# Substitutions in a minibinder against a PaaI family thioesterase

The target was a PaaI family thioesterase from Gammaproteobacteria.

Target sequence: MKDLKEKMKKFLGSKPEFLSILGFEDFSFDEEKNTYSCVFNPTTALTHSNGTIVQGGFVAGMLDSAMSQFILNIHEFKVNPLTLDLDVKYLMSCRPGKLEVHAKILKMGKSIAFTSAEMYQEGNLIARASSTSKLITFR

Starting minibinder: SEVVDLDATADELLFYPHELRDALKEWSGGRPARVIFRLSDGSTAEVTYRRNVVRGRRLSPPQ

Predicted complex (target, then binder):
């Protein structure tokens, strides 16, 4: 049986530094059904309004990162998705605490990907986004 | 389930779903697998593989 530690050493490395700030904790990736979701757990450090509302820029960051992570994983980390646009609809206030972001590929072109994402907290849809990303091959 | 000590942080580990899926699939011979990673930052994380689905979650924060 192969040593799992040795297998893991071959790909471990850096991650986007801001994911720790956003509270990224969990993922679920289903390659066959082509689905990806993330759990984030923003703390009061990301809030305004007396520690009750996560600032919209961090909400946008969580949505964007989930869509980018999905692209990275579909391409086996061989491309770098660079966000060209991000459109966010803020439907309800985001509170500190766990939330889920579900990403979709709307269209995967050769050099451009179109994605969407929905954010849920306590079962409520609190935000949704769409994005266009340029796909840059890593050297 | 299996427990593995790994010299990494949970953030490093959980950033790589595709590679985690491939590693667990190969390690288990394609059968369902659950691994608890005890990480060098003092945290623990669980990774599961089943039917082309990989899930990873942080079980405890770094110390």
């Amino acid at each position: 049986m192969k040593d799992l530690k040795e297998k893991m050493k071959k790909f471990l490395g850096s991650k986007p530094e801001f994911l720790s700030i956003l509270g990224f904790e969990d993922f679920s990736f289903d390659e066959e059904k082509n689905t990806y979701s993330c759990v984030f757990n923003p703390t009061t450090a990301l809030t305004h309004s007396n520690g009750t509302i996560v600032q919209g820029g961090f909400v946008a960051g969580m949505l964007d990162s989930a869509m980018s992570q999905f692209i990275l994983n579909i391409h086996e980390f061989k491309v770098n998705p660079l966000t060209l646009d991000l459109d966010v609809k803020y439907l309800m206030s985001c509170r500190p605490g766990k939330l889920e972001v579900h990403a979709k590929i709307l269209k995967m072109g050769k050099s451009i990907a179109f994605t969407s994402a929905e954010m849920y907290q306590e079962g409520n849809l609190i935000a949704r986004a769409s994005s266009t990303s340029k796909l840059i091959t890593f050297r | 389930s299996e427990v593995v000590d790994l010299d990494a942080t949970a953030d490093e580990l959980l950033f790589y779903p595709h590679e985690l899926r491939d590693a667990l699939k190969e390690w288990s011979g394609g059968r369902p697998a659950r691994v608890i990673f005890r990480l060098s930052d003092g945290s623990t994380a669980e990774v599961t593989y089943r039917r082309n689905v990989v899930r990873g979650r942080r079980l405890s924060p770094p110390q």

Every structure and every gain, loss or tie described here was predicted by computation, not measured.

## Trial 1

Glu19 to Lys and Leu20 to Phe, both in the binder's second helix, were expected to reduce affinity sharply. Glu19 had rested against target Phe11, and Leu20 against target Met8, Phe11 and Phe27. The variant could not be placed reliably. Phenylalanine may have crowded this hydrophobic patch, though the lysine could also have contributed. The starting design remained the parent.

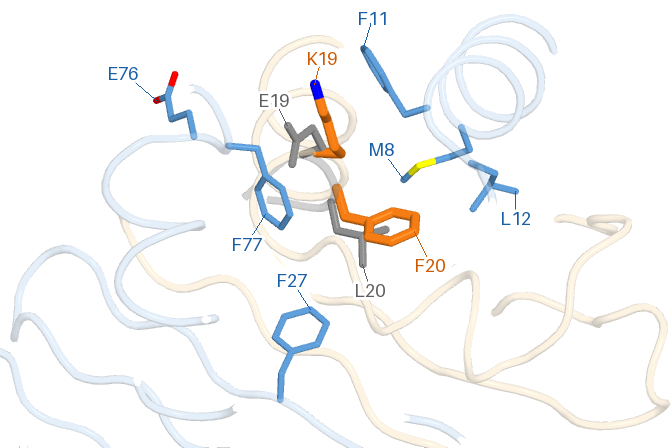
Leu20 to Phe and Glu19 to Lys, with old side chains in gray, new ones in orange, and target residues including Met8, Phe11 and Phe27 in blue. In every panel, a dashed line is a polar contact in that particular model; the text follows the consensus of the predictions, so the two can differ.

## Trial 2

His18 to Phe, in the second helix, was expected to give a stronger binder. Histidine had met target Asn73 and Glu76, whereas phenylalanine lay against target Phe29, Phe70, Asn73 and Ile74. Better hydrophobic contact probably outweighed the loss of a backbone hydrogen bond to Asn73. This variant became the parent.

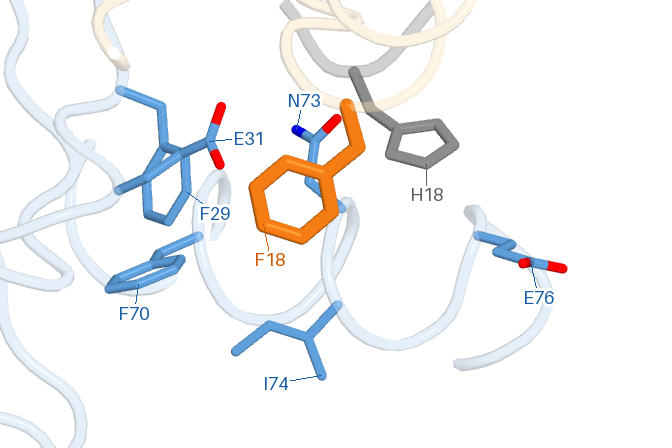
His18 to Phe beside target Phe29, Phe70, Asn73 and Ile74.

## Trial 3

Ala10 to Met in the first helix, with Leu20 to Lys, was expected to weaken binding. The binder shifted, and position 10 moved from target Leu12 and Gly13 to Phe24 and Glu25. Lys20 kept none of leucine's contacts, suggesting that a charge suited that hydrophobic patch poorly. Neither substitution was kept.

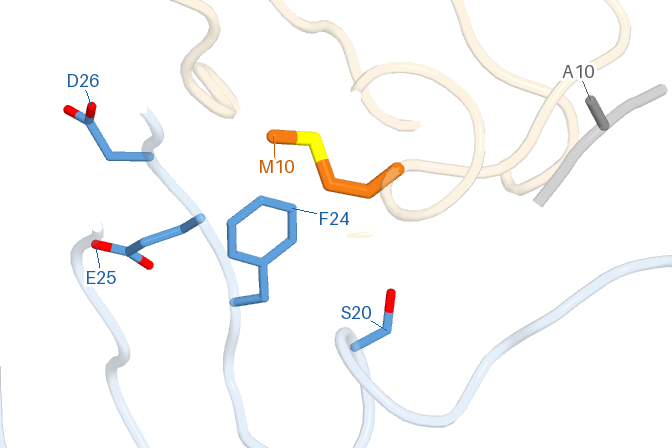
Ala10 to Met near target Phe24 and Glu25, with the old binder superimposed on the new pose.

## Trial 4

Lower affinity was expected from Leu13 to Ile together with Arg21 to Glu. In the first helix, position 13 traded target Phe27 for Leu12. In the second, glutamate replaced a positive charge beside target Glu31, so repulsion plausibly contributed. The parent stayed.

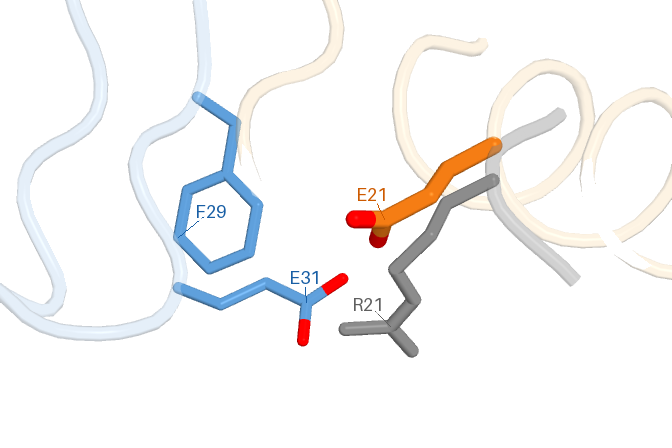
Arg21 to Glu near target Phe29 and Glu31.

## Trial 5

With Leu20 to Asn and Glu26 to Lys, the design was expected to be a much weaker binder. No dependable complex emerged. These second-helix changes removed both the leucine's hydrophobic surface and the acid that had formed a salt bridge with target Lys7. Either loss could have mattered, and both substitutions were dropped.

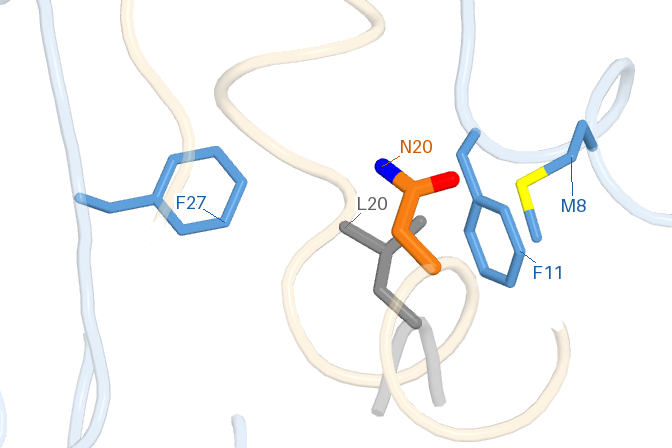
Leu20 to Asn near target Met8, Phe11 and Phe27, with the variant overlaid on the earlier pose.

## Trial 6

Phe15 to Gln and Trp27 to His, in the first and second helices respectively, were expected to enhance affinity. Phenylalanine had touched target Leu19, Phe24, Phe27, Gln69 and Phe77. Glutamine instead lay against target Pro16 and hydrogen-bonded to the Ser14 backbone, while the binder's backbone bond to Asn73 persisted. His27 kept target Leu4 but lost Met1.

Polar contacts at this loop, including a regained hydrogen bond from binder Asp11 to target Ser20, may have offset the lost aromatic surface. Both substitutions entered the parent.

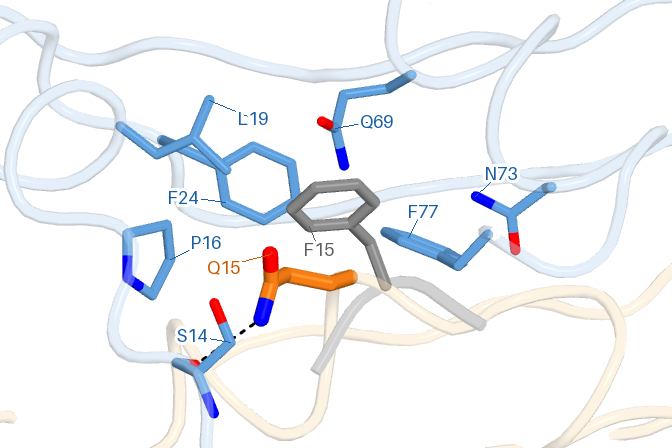
Phe15 to Gln among target Ser14, Pro16, Leu19, Asn73 and Phe77.

## Trial 7

A large reduction in affinity was expected for Leu14 to Asp with Arg55 to Leu. Leu14, in the first helix, had covered target Phe24 and Phe27, and Arg55, in the fourth strand, had touched target Ser28. The variant's position was uncertain. A short acid near those rings and target Glu25 and Asp26 was a plausible liability. The pair was discarded.

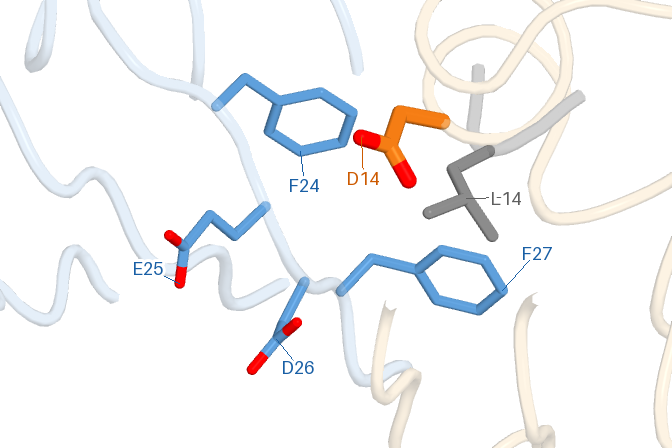
Leu14 to Asp near target Phe24, Glu25, Asp26 and Phe27, with the variant overlaid on the earlier pose.

## Trial 8

Asp11 to Val and Phe18 to Lys were expected to leave affinity about the same. Val11, in the first helix, gave up the hydrogen bond to target Ser20 but touched it and Leu19. Lys18 lost target Phe70 and Ile74 while forming salt bridges with Glu31 and Glu76. The gains and losses may have balanced, and the parent was retained.

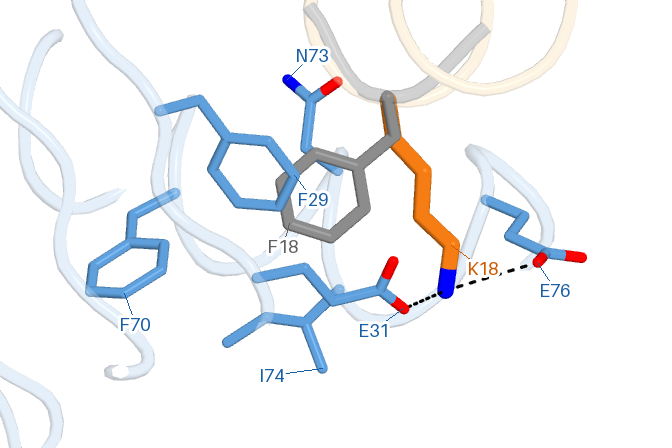
Phe18 to Lys among target Phe29, Glu31, Phe70, Ile74 and Glu76.

## Trial 9

Gln15 to Glu, paired with Tyr49 to Leu in the third strand, was expected to make a far weaker binder. Glu15 left target Ser14 and Pro16 for Leu19 and Phe77, where burying a charge could have been costly. Tyr49 had only grazed target Glu31, and leucine made no lasting contact, although an effect on the binder's fold remained possible. Neither was adopted.

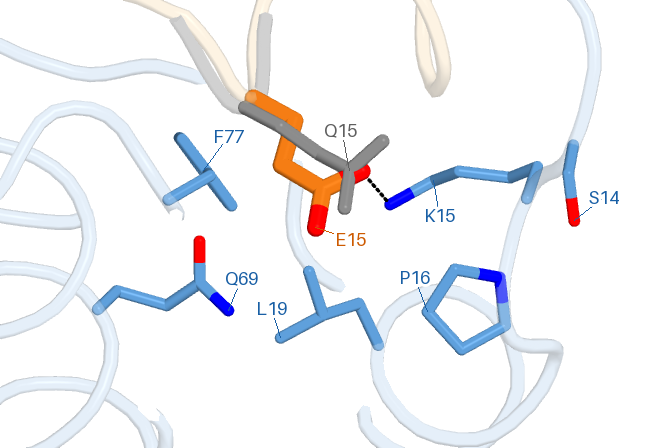
Gln15 to Glu near target Ser14, Pro16, Leu19 and Phe77.

## Trial 10

Little change in affinity was expected from Phe18 to Ile and Glu19 to Ala. Isoleucine kept target Phe29, Asn73 and Ile74 but lost Phe70 and the backbone bond to Asn73. Alanine still touched target Phe11 and removed a negative charge near Glu76, perhaps compensating. The parent was unchanged.

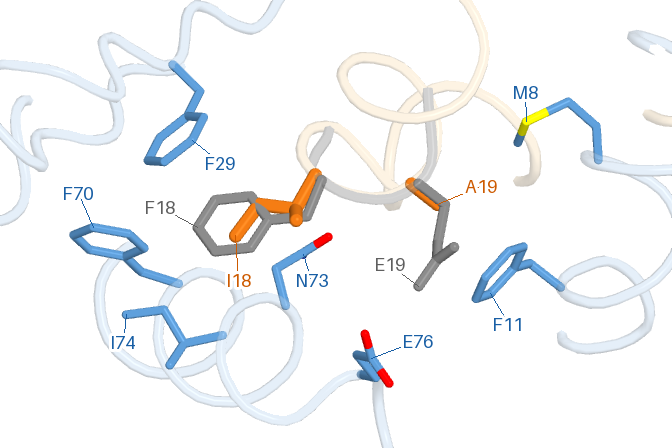
Phe18 to Ile and Glu19 to Ala near target Phe11, Phe29, Asn73, Ile74 and Glu76.

## Trial 11

Leu6 to Gln, in the first strand, and Tyr49 to Arg were expected to yield a binder of similar strength. Glutamine preserved contact with target Lys5 and Leu12 and added a hydrogen bond to the Lys5 backbone. Arg49 found no regular partner on the target. Both positions appeared to tolerate these polar residues, but neither change was kept.

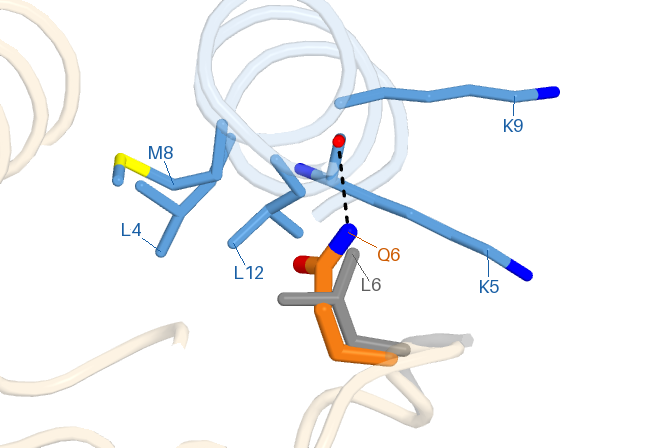
Leu6 to Gln beside target Lys5, Met8 and Leu12.

## Trial 12

On its own, Arg21 to Gln was expected to reduce affinity. Arginine had formed a salt bridge with target Glu31, while glutamine only brushed Phe29 and Glu31. Together with the glutamate in trial 4, this suggested that the positive charge itself was useful. Arg21 stayed in the parent.

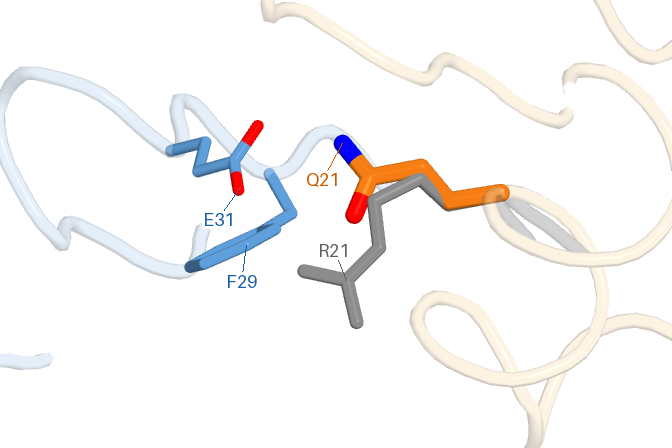
Arg21 to Gln beside target Phe29 and Glu31.

## Trial 13

The variant carrying Ala23 to Val and Gly56 to Leu was expected to bind far more weakly. Its placement was unreliable. Ala23, in the second helix, had sat against target Lys7, and Gly56, in the fourth strand, had paired backbone to backbone with target Phe27. Extra bulk at either site could have forced the partners apart. Both were rejected.

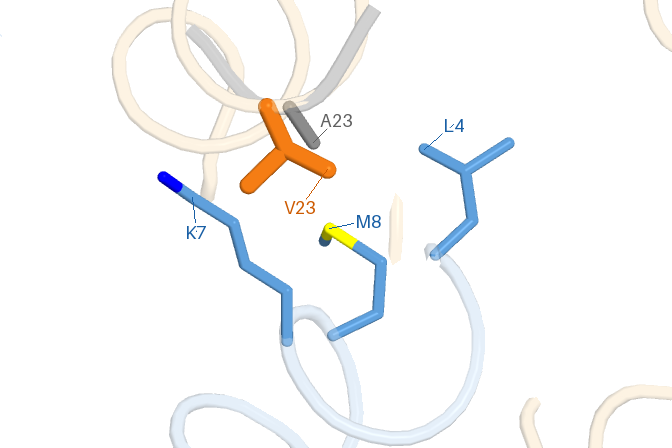
Ala23 to Val near target Leu4, Lys7 and Met8, with the variant overlaid on the earlier pose.

## Trial 14

Val35 to Leu, in the second strand, was expected to be neutral for affinity. Both side chains touched target Leu4, so the extra length apparently added little to this hydrophobic contact. The parent kept valine.

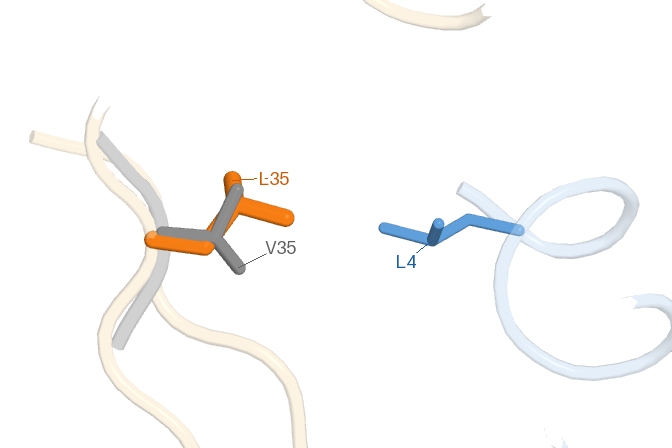
Val35 to Leu against target Leu4.

## Trial 15

Leu20 to Phe with Asp22 to Trp was expected to cut affinity substantially. Leu20 had nestled against target Met8 and Phe27, whereas Asp22, also in the second helix, had no consistent partner. As in trial 1, a variant containing Phe20 could not be positioned with confidence, again suggesting crowding, though tryptophan's role was unresolved. The parent stood.

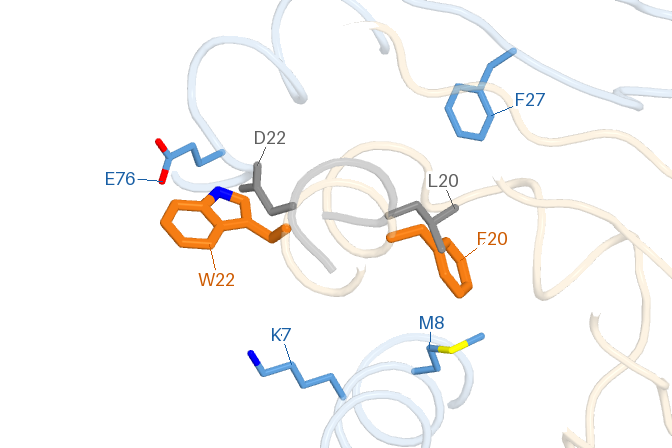
Asp22 to Trp and Leu20 to Phe near target Lys7, Met8, Phe27 and Glu76.

## Trial 16

A stronger binder was expected from Phe18 to Lys combined with Glu19 to His. Lysine gave up target Phe70 and Ile74, retained Phe29 and Asn73, reached Glu76 and formed a salt bridge with Glu31. Histidine kept target Phe11 and touched Glu76 and Phe77 without glutamate's repelling charge.

Lys18 had appeared in the neutral trial 8 with a different partner substitution, so the benefit may have depended on this combination suiting an acidic, aromatic surface. The variant became the parent.

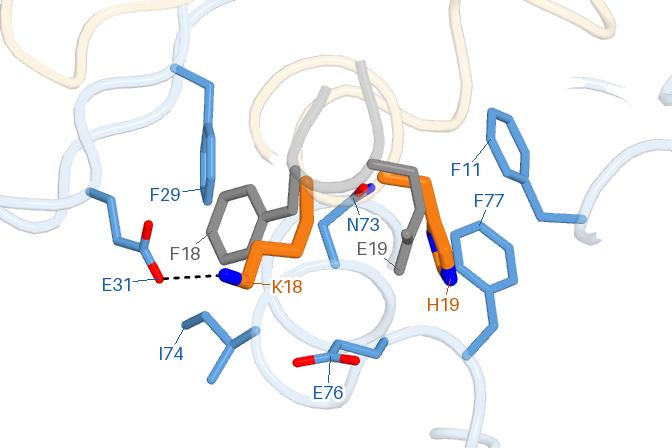
Phe18 to Lys and Glu19 to His among target Phe11, Phe29, Glu31, Glu76 and Phe77.

## Trial 17

Leu14 to Arg and Asp22 to Asn were expected to enhance affinity. Arginine preserved leucine's contacts with target Phe24 and Phe27, reached Glu25, and hydrogen-bonded to the backbones of Phe24 and Glu25. Asn22 only skimmed target Glu76, but removed a negative charge close to it and Glu31. Either change could have helped, and both were kept.

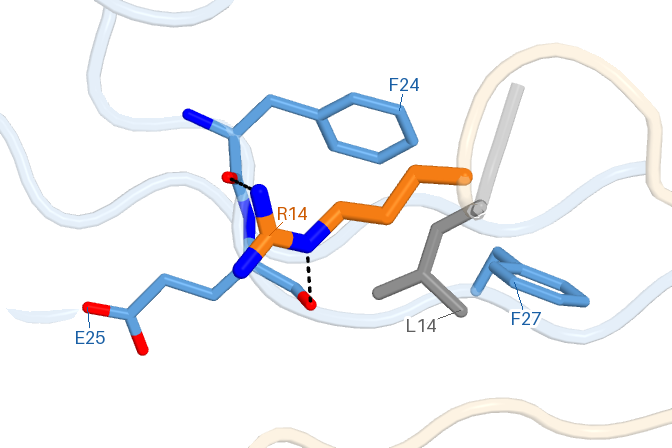
Leu14 to Arg against target Phe24, Glu25 and Phe27.

## What the predictions favored

The trial 17 design was the best overall and was expected to be a much stronger binder than the start. It carried Arg14, Gln15, Lys18, His19, Asn22 and His27.

Final minibinder: SEVVDLDATADELRQYPKHLRNALKEHSGGRPARVIFRLSDGSTAEVTYRRNVVRGRRLSPPQ

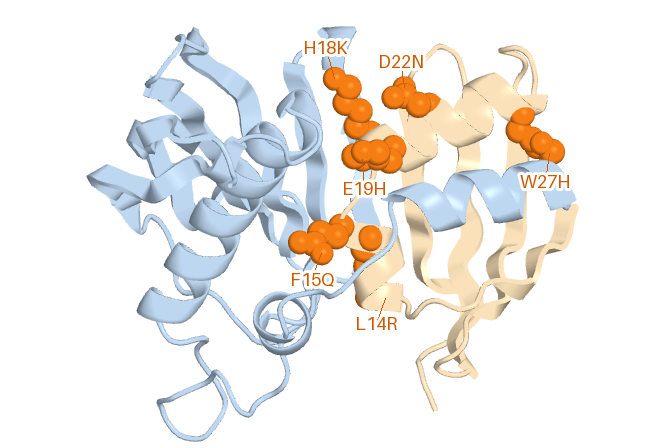
The final complex, with the target pale blue, the binder pale orange and side chains that differ from the start as orange spheres.

The predictions favored a compact hydrophobic center, with binder Leu20 against target Met8, Phe11 and Phe27, flanked by binder Tyr16 and Pro17, which were never varied. Every variant replacing Leu20 fared worse, although each carried a second substitution. Alongside, binder Val54 and Gly56 paired with the target's strand at Phe29 and Phe27. Binder Val35 and Phe37 covered target Leu4, while binder Ala23 and Glu26 met target Lys7.

Around target Glu31 and Glu76, the models favored positive or neutral binder side chains: Arg21 most clearly, with Lys18, His19 and Asn22 supported in combinations. Position 18 accepted either a hydrophobic residue or lysine, each reaching target Phe29. Position 14 suited a long side chain able to cover target Phe24 and Phe27 and donate hydrogen bonds, and position 15 suited neutral glutamine.

The predictions argued against losing the positive charge at binder position 21. More tentatively, since the evidence came from paired substitutions, they disfavored acids at 14 and 15, aromatic or polar residues at 20, charge reversal at 26, and added bulk at 23 or 56.